# Substitutions in a minibinder against a DUF6194 domain-containing protein

The target is a DUF6194 domain-containing protein from Pseudomonadota, and the sequence used may be a single domain of it. Its binding site is built largely from loops and strands, where aromatic and methionine side chains lie alongside several arginines.

Target sequence: MPIPLDTVKQDILALGSDLHIDTTTPDLFFFRGQERTMPFATIVTRDSDYDTFSKLDAEGDFRLNMGLSRGEFEALFPNHVTRKALDASQFDYAIRDSFFPHPHYGRMRWVSVVNPDILYPQCLDFLHHAFERARR

Starting design, an 82-residue minibinder: MTKKEAEKKIEKIAKKNGMDFETVLGIVKMEKFQGLNPKIFKKYKKKYGKIKLTKKDEEVVDEALDVYIEYLLDYYGMDEDD

Modelled complex:
């Protein structure tokens, strides 16, 4: 069974006390510290004008997106991820419980997973590390 | 790469392709923040969101975005693997 969105949100909030969530849109943006421009993780909960990659049209669907280190990203995707590879749909962005480079931000070493289940323990590790890196 | 170096490279890319530098940079920033920061995205969308690009112009913006990502990876320490 996929991990519910609320559980993922609560697990992210538990990473530390200096966490800020922007909820001004249906999507969730998780920042460490005040006045940050870059989140360390996001959750997309529906298709939008700019993001229809993952076909998030069933109730409870979401895509968890996380910024990774170079080592973490290269362990998942050992070949260089180019704009052309992302655009040419070399990745199935609608696959569930499988890691793929973020359809737009994969070149910034962002990874995505839709409706994580078996992969969720690894997501928690990535989230912890991303939160630790976001201290700057 | 510094922000100034990145912006100079973006300016050269824009000039080489007959595009306005401020427009290219503004669209690059709009695209960067679209899925990362809704507050900043909204600001840039107001100014640049209605600009329609030809397919060739989109490729120029994409090249400029590559440069801006390289700067961001250096600036935010996203390249730190060790």
């Amino acid at each position: 069974m996929p991990i519910p969105l609320d559980t993922v949100k609560q697990d992210i909030l538990a990473l530390g006390s200096d966490l800020h969530i922007d909820t001004t849109t249906p999507d969730l943006f998780f920042f460490r510290g005040q006045e940050r421009t870059m989140p360390f993780a996001t959750i997309v909960t529906r298709d939008s004008d700019y993001d229809t990659f993952s076909k998030l049209d069933a109730e409870g669907d979401f895509r968890l997106n996380m910024g990774l280190s170079r080592g973490e990203f290269e362990a998942l995707f050992p070949n260089h991820v180019t704009r052309k590879a992302l655009d040419a749909s070399q990745f199935d962005y609608a696959i569930r419980d499988s890691f793929f480079p973020h359809p737009h931000y994969g070149r910034m070493r962002w990874v995505s997973v839709v409706n994580p289940d078996i992969l969720y323990p690894q997501c928690l590790d990535f989230l912890h590390h991303a939160f630790e890196r976001a201290r700057r | 790469m510094t922000k100034k170096e990145a912006e100079k490279k973006i300016e050269k890319i824009a000039k080489k392709n007959g595009m306005d530098f401020e427009t290219v940079l503004g669209i690059v920033k709009m695209e960067k923040f679209q899925g990362l920061n809704p507050k900043i995205f909204k600001k840039y969308k107001k100014k640049y969101g209605k600009i329609k690009l030809t397919k060739k112009d989109e490729e120029v913006v994409d090249e400029a975005l590559d440069v801006y990502i390289e700067y961001l990876l250096d600036y935010y320490g996203m390249d730190e693997d060790d």

All structures and outcomes described here are computed predictions, untested by experiment. Each variant carries a pair of binder substitutions and is compared with the working design, meaning the best design so far.

## The loop between helices 2 and 3

The first variant combines Q34E and P38F on either side of this binder loop. Gln34 in helix 2 rests against target Tyr50, and Pro38 in helix 3 against target Asp22 and Phe29. The result is a large predicted loss, with no reliable placement of the binder. Phenylalanine may be too bulky for the proline's position, although the new charge at 34 could also contribute.

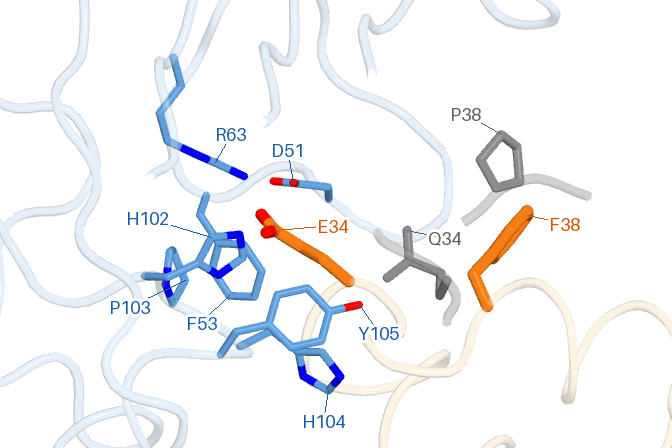
P38F and Q34E are shown with the variant laid onto the earlier pose near target Asp51, Phe53 and Tyr105, with old side chains gray, new ones orange and target residues blue. Each close-up shows one of several predicted models, with close polar atoms joined by dashes; some don't hold up in repeat predictions, and the text doesn't count them.

L36D changes a loop leucine nestled among target Met38, Pro39, Tyr105 and Trp110, while K45W changes a helix 3 lysine that grazes target Tyr50. A predicted loss follows, and the pose becomes uncertain. A likely cause is the cost of stripping water from a carboxylate to place it in a nonpolar pocket.

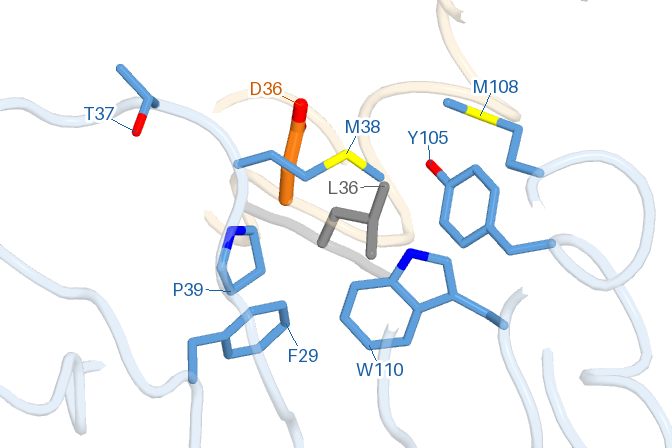
L36D is shown among target Met38, Pro39, Tyr105 and Trp110.

## Helix 4 and the interhelical loop

In helix 4, D62E lengthens an aspartate that forms a salt bridge with target Arg83, and L65P replaces a leucine in marginal contact with target Arg83 and Arg107. The prediction is essentially unchanged, and the starting design is kept. The binder shifts, neither new residue holds a contact, and binder Phe41 and Leu73 leave target Tyr50 and Met108, respectively. The contacts do not explain why this costs so little.

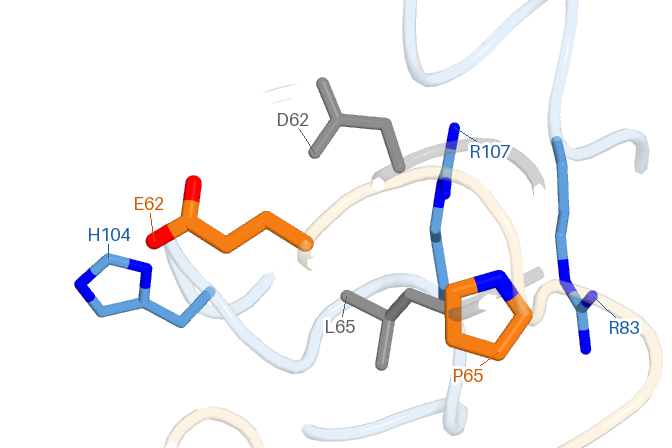
D62E and L65P are shown beside target Arg83, His104 and Arg107.

N37M is paired with M78V. Loop residue Asn37 lies against target Phe31 and hydrogen-bonds to the backbone of target Thr37, whereas Met78, in the binder's C-terminal tail, has no lasting contact. The pair gives a predicted loss and no dependable pose. Methionine cannot reproduce the amide's hydrogen bond, which may account for the result.

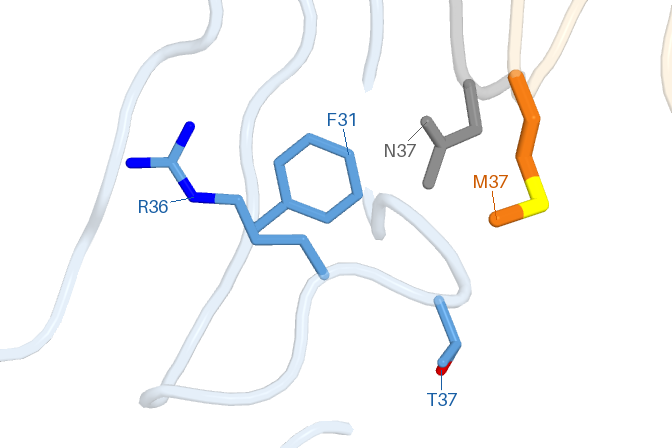
N37M is shown with target Phe31, Arg36 and Thr37.

N37Q alters the same asparagine, this time with L73G, which removes a helix 4 side chain resting on target Met108. The predicted loss is large, and the binder cannot be placed with confidence. Glutamine may hold its amide too far out to meet the target backbone, and glycine both gives up packing and tends to destabilize helices.

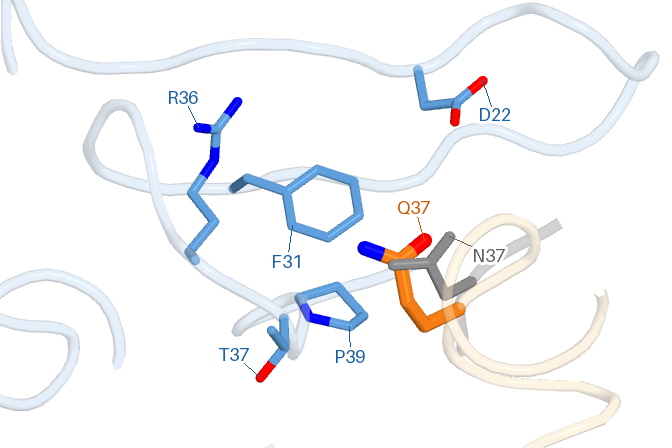
N37Q is shown near target Phe31, Arg36, Thr37 and Pro39.

D62S removes the charge that pairs with target Arg83, and D79Y replaces a tail aspartate with no stable partner. There is no appreciable predicted change, so neither is retained. In a shifted pose, Tyr79 lies against target Met108 and Arg109 and bonds backbone to backbone with target Arg70. These additions may be offset elsewhere: Ser62 holds no contact, binder Phe41 and Ile69 lose packing, and binder Lys32 approaches the like-charged target Arg83.

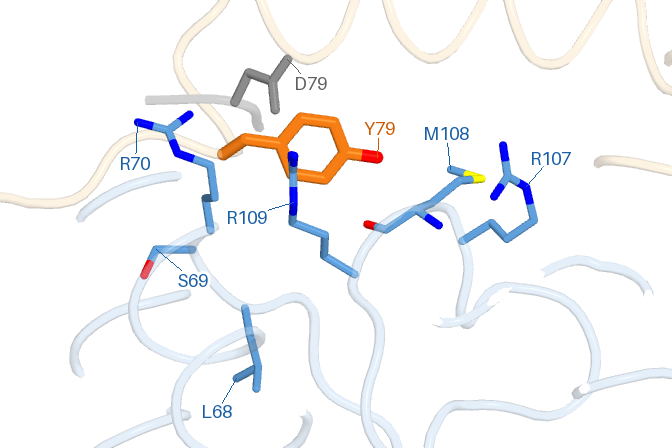
D79Y is shown with target Arg70, Met108 and Arg109.

## The interhelical loop and the start of helix 3

G35I adds a side chain to the loop glycine whose backbone hydrogen-bonds to target Tyr105, and F41I replaces a helix 3 ring lying on target Tyr50. This variant shows a large predicted loss, with its pose unresolved. Earlier variants shed the Phe41 contact at no net cost, so suspicion falls on position 35, where the loop may need glycine's small size and backbone freedom.

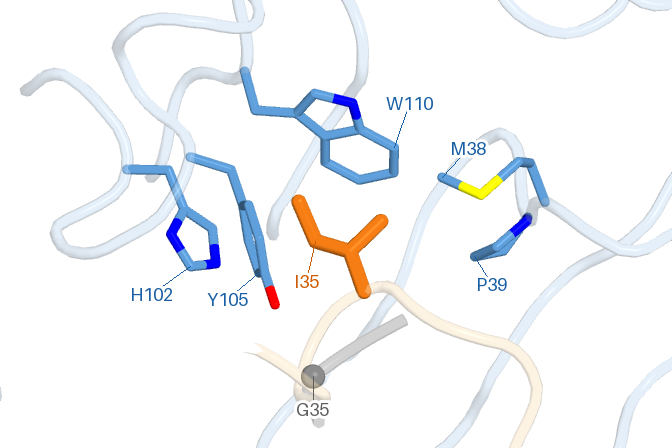
G35I is shown near target Met38, Pro39, Tyr105 and Trp110.

E31Y changes a helix 2 residue with a backbone hydrogen bond to target His104, while P38Y changes the proline against target Asp22 and Phe29. Together they bring a large predicted loss and no trustworthy pose. As with P38F, an aromatic ring may crowd this surface, though its effect is not isolated.

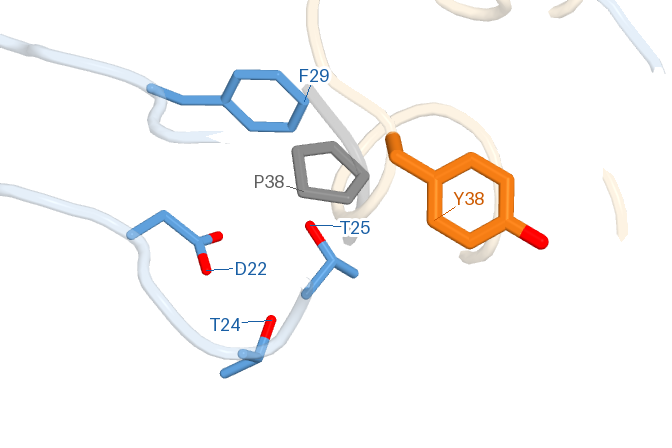
P38Y is shown with target Asp22, Thr24, Thr25 and Phe29.

L36Y replaces the leucine in the pocket lined by target Tyr105 and Trp110, and D81L replaces a tail aspartate that brushes target Arg70. A large predicted loss results, again without a settled pose. Taken with L36D, it suggests that the pocket selects for size and shape as well as nonpolar character.

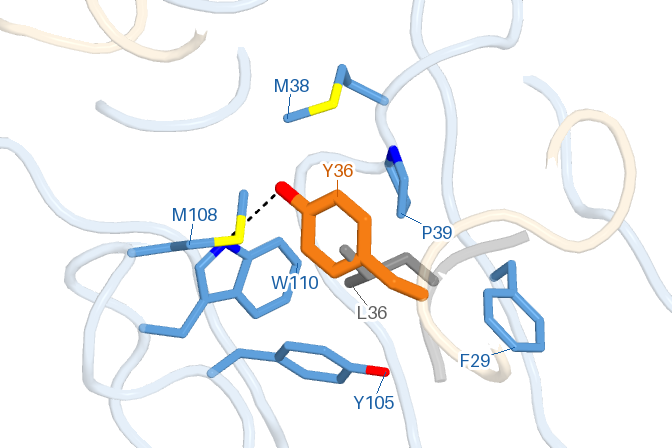
L36Y is shown among target Met38, Tyr105, Met108 and Trp110.

P38I puts a branched aliphatic residue in place of the proline facing target Asp22 and Phe29, and G77W enlarges a tail glycine with no persistent contact. The outcome is a large predicted loss, and the binder's position is unclear. Proline's constrained ring suits the start of a helix, so its geometry may matter here, but the tryptophan could also disturb the tail.

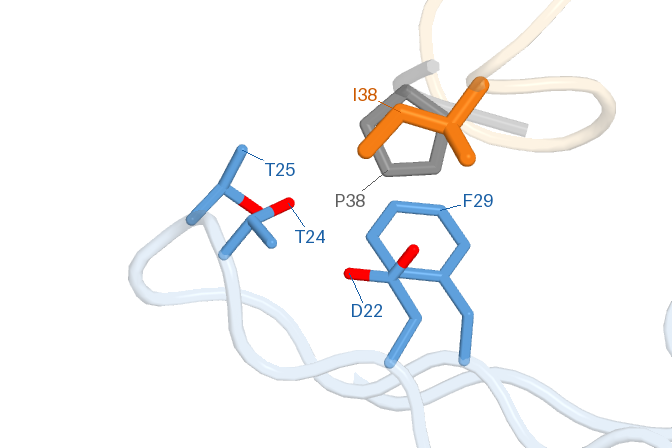
P38I is shown with the variant laid onto the earlier pose, beside target Asp22, Thr24, Thr25 and Phe29.

## Helix 2 and the C-terminal tail

F33Y adds a hydroxyl to a helix 2 ring that only skims target Thr37, Met38 and Tyr105, and D79N neutralizes the unengaged tail aspartate. The pair yields a predicted gain and becomes the working design. Tyr33 settles against target Thr37, while Asn79 makes a backbone hydrogen bond with target Arg70 and also hydrogen-bonds to target Arg109. Binder Met78 now meets target Gly67, and binder Asp62 adds a salt bridge to target Arg107. Better anchoring of the tail is a plausible reason, although either substitution could be responsible.

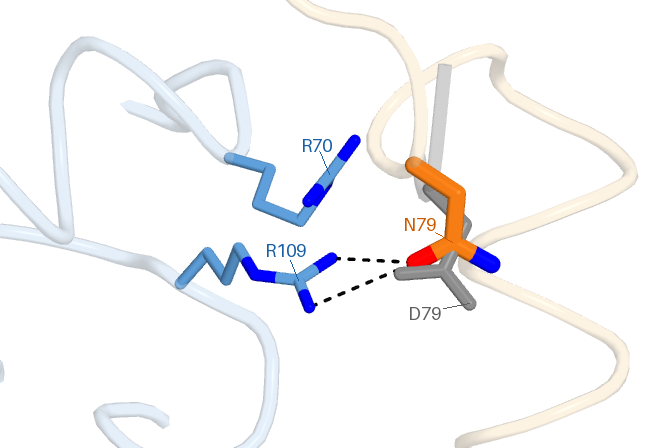
D79N is shown with target Arg70 and Arg109.

Q34P replaces a glutamine that now both touches target Tyr50 and makes a backbone hydrogen bond to target Tyr105. It comes with M78E, at a methionine that lies against target Gly67 and Arg109 and bonds through its backbone to target Arg70 and Arg109. The prediction is a large loss, with no reliable pose. Proline may distort the end of helix 2, and glutamate may be too polar for the methionine's niche.

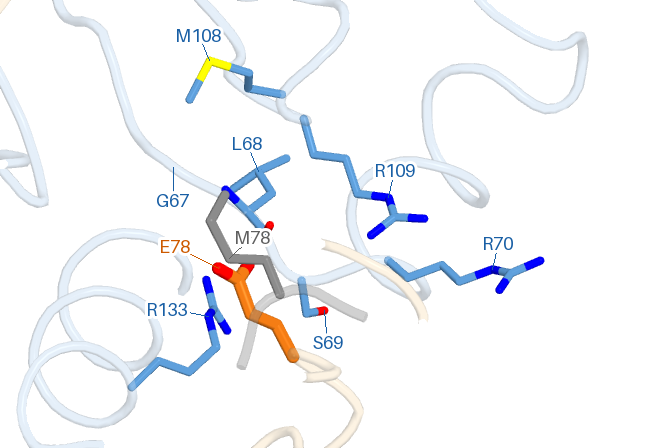
M78E is shown near target Gly67, Arg70, Met108 and Arg109.

K32I replaces a helix 2 lysine whose backbone bonds to target Tyr105, and Y75E replaces a helix 4 tyrosine that just reaches target Arg136. A large predicted gain follows, and both are carried forward. Ile32 keeps the backbone bond and Glu75 has no steady partner, so their own contacts explain little. Elsewhere, binder Leu72 gains packing against target Met38, and binder Tyr76 a hydrogen bond to target Glu35. Both substitutions make the binder more negative, which may suit this arginine-rich site.

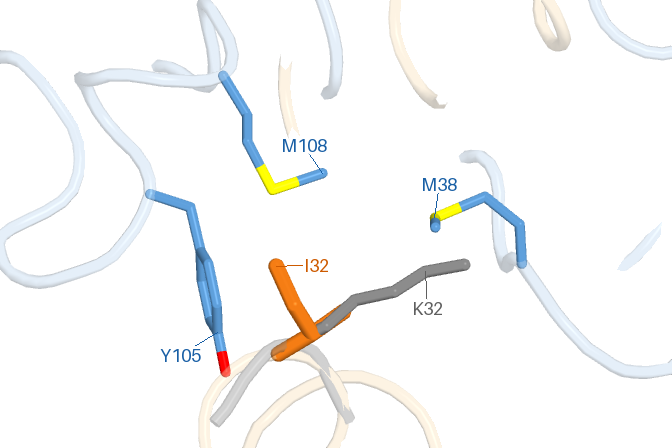
K32I is shown with target Met38, Tyr105 and Met108.

## The tail and the helical faces

L65W enlarges a helix 4 leucine now resting on target Arg107, while N79A trims the asparagine bonded to target Arg70 and Arg109. This combination registers a predicted loss. Trp65 only grazes target His104 and Tyr105, Ala79 holds no contact, and binder Phe41 and Lys45 part from target Tyr50. The missing tail hydrogen bonds and the missing leucine packing are both plausible causes.

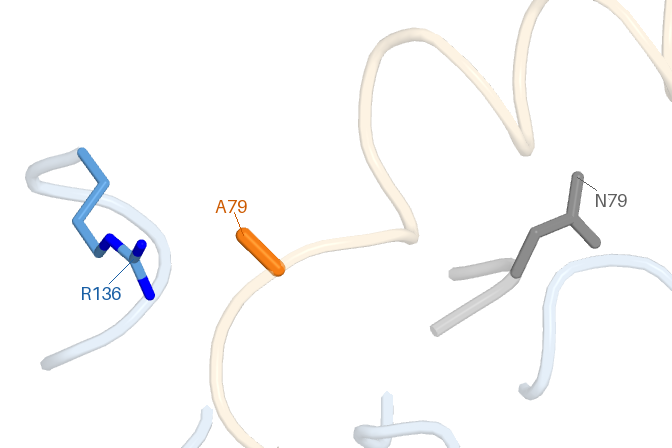
N79A is shown with the old binder laid onto the new pose, near target Arg136.

Y33S removes the ring lying on target Thr37, and M78F replaces the tail methionine against target Gly67. The net effect is a predicted loss. Phe78 keeps the backbone bonds and extends its packing to target Met38 and Trp110, but Ser33 merely brushes target Tyr105, and binder Leu65 leaves target Arg107. The added tail packing may be unable to compensate for the missing tyrosine.

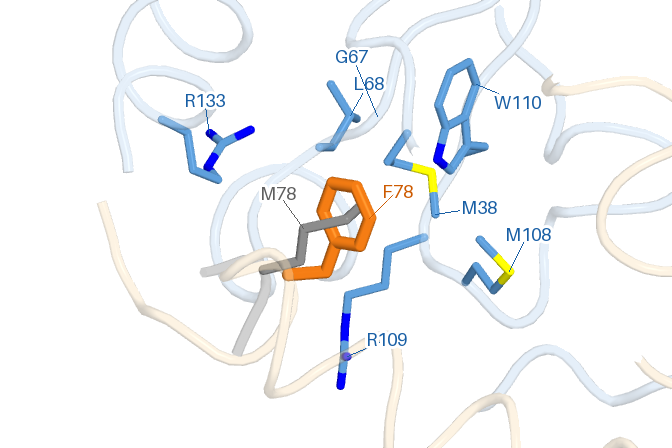
M78F is shown among target Met38, Gly67, Arg109 and Trp110.

E31I replaces a helix 2 glutamate now in faint contact with target Tyr105. Alongside it, D82N changes the terminal aspartate, which hydrogen-bonds to target Ser69 and pairs with target Arg133 but also lies against the like-charged target Glu72. The variant shows a predicted gain and takes over as the working design. Both new residues touch the target only lightly, while binder Glu80 gains a backbone-to-backbone bond with target Arg70. Relief of repulsion from Glu72 may help, though the contacts give no clear explanation.

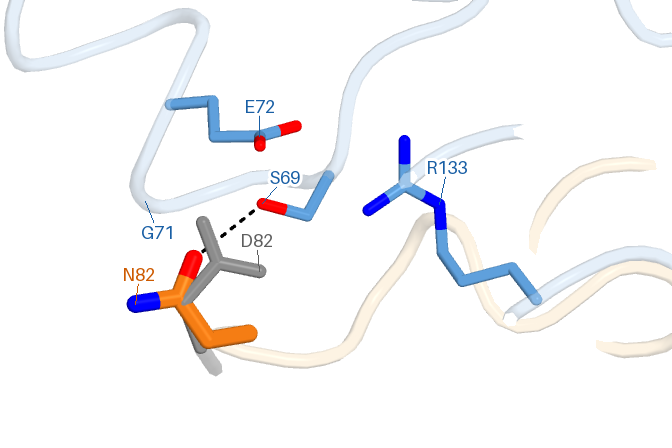
D82N is shown with target Ser69, Gly71, Glu72 and Arg133.

P38I returns, paired with N79E. Pro38 now sits against target Thr25 and Phe29, and Asn79 still bonds to target Arg70 and Arg109. The predicted loss is large. Ile38 retains only Thr25, Glu79 scarcely reaches target Ser69 and Arg70, and binder Met78 loses its hold on target Gly67 and Arg70. Both regions appear to suffer, and nearby arginines seem insufficient to make an acid useful at 79.

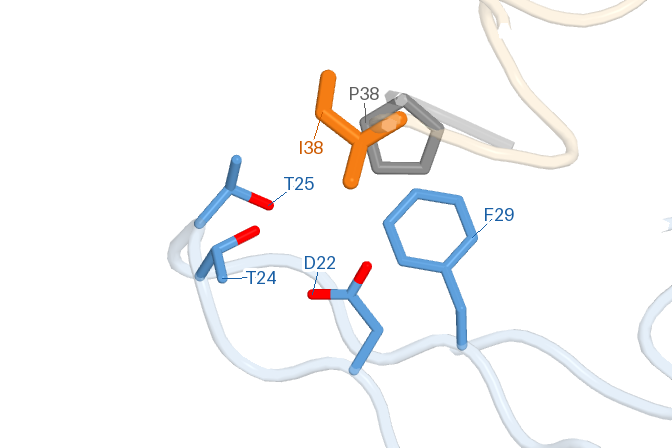
P38I is shown beside target Asp22, Thr24, Thr25 and Phe29.

In helix 4, D62Y replaces the aspartate bridging target Arg83 and Arg107, and L73S replaces the leucine on target Met108. The pair produces a large predicted loss. Tyr62 lies against Arg83 without a salt bridge, Ser73 hardly meets Arg107 and Met108, and binder Leu65 and Tyr76 also lose contacts. Since earlier changes at 62 are tolerated and L73G also accompanies a large loss, shrinking Leu73 may be the greater cost, perhaps partly through the binder's own fold.

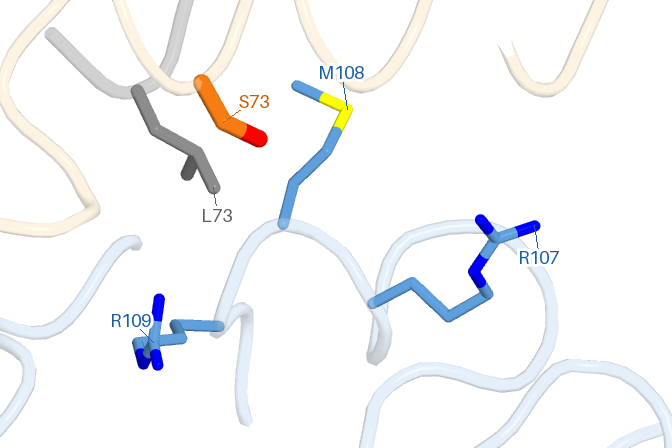
L73S is shown with target Arg107, Met108 and Arg109.

## The whole interface

The best design overall carries E31I, K32I, F33Y, Y75E, D79N and D82N. It shows a large predicted gain over the start, and its interface is modelled with confidence.

Final sequence: MTKKEAEKKIEKIAKKNGMDFETVLGIVKMIIYQGLNPKIFKKYKKKYGKIKLTKKDEEVVDEALDVYIEYLLDEYGMNEDN

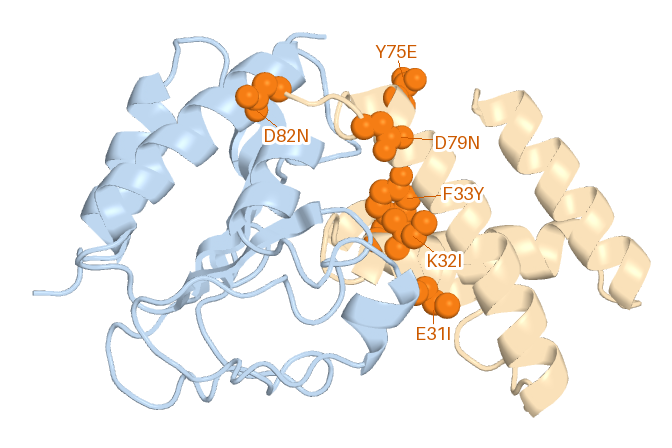
The whole final complex is shown with the target pale blue, the binder pale orange and the side chains that differ from the start as orange spheres.

Because substitutions come in pairs, preferences at single positions are inferences. The predictions favor a closely fitted binder loop, with Gly35 beside target Tyr105 and Leu36 in the pocket formed by target Met38, Pro39, Tyr105, Met108 and Trp110. Binder Asn37 offers a short amide to the backbone of target Arg36 and Thr37, and binder Pro38 fits against target Thr25 and Phe29. In helix 2, the favored combination is isoleucine at 31 and 32, tyrosine at 33 against target Thr37, and glutamine at 34 against target Tyr50.

Along helix 4, the best design sets nonpolar Leu65, Ile69, Leu72 and Leu73 across target Arg107, Met108 and Met38. Binder Asp62 and Asp66 pair with target Arg83 and Arg107, although Asp62 appears replaceable in the starting design. In the tail, the predictions favor methionine at 78 and neutral amides at 79 and 82, with the backbone of residues 78 to 80 bonded to target Arg70.

The predictions disfavor bulk at binder position 35, an acid or aromatic ring at 36, longer side chains at 37 and every tested replacement of Gln34 or Pro38. They also weigh against small residues at 33 or 73 and glutamate at 78 or 79, despite the positive charge of the surrounding target surface.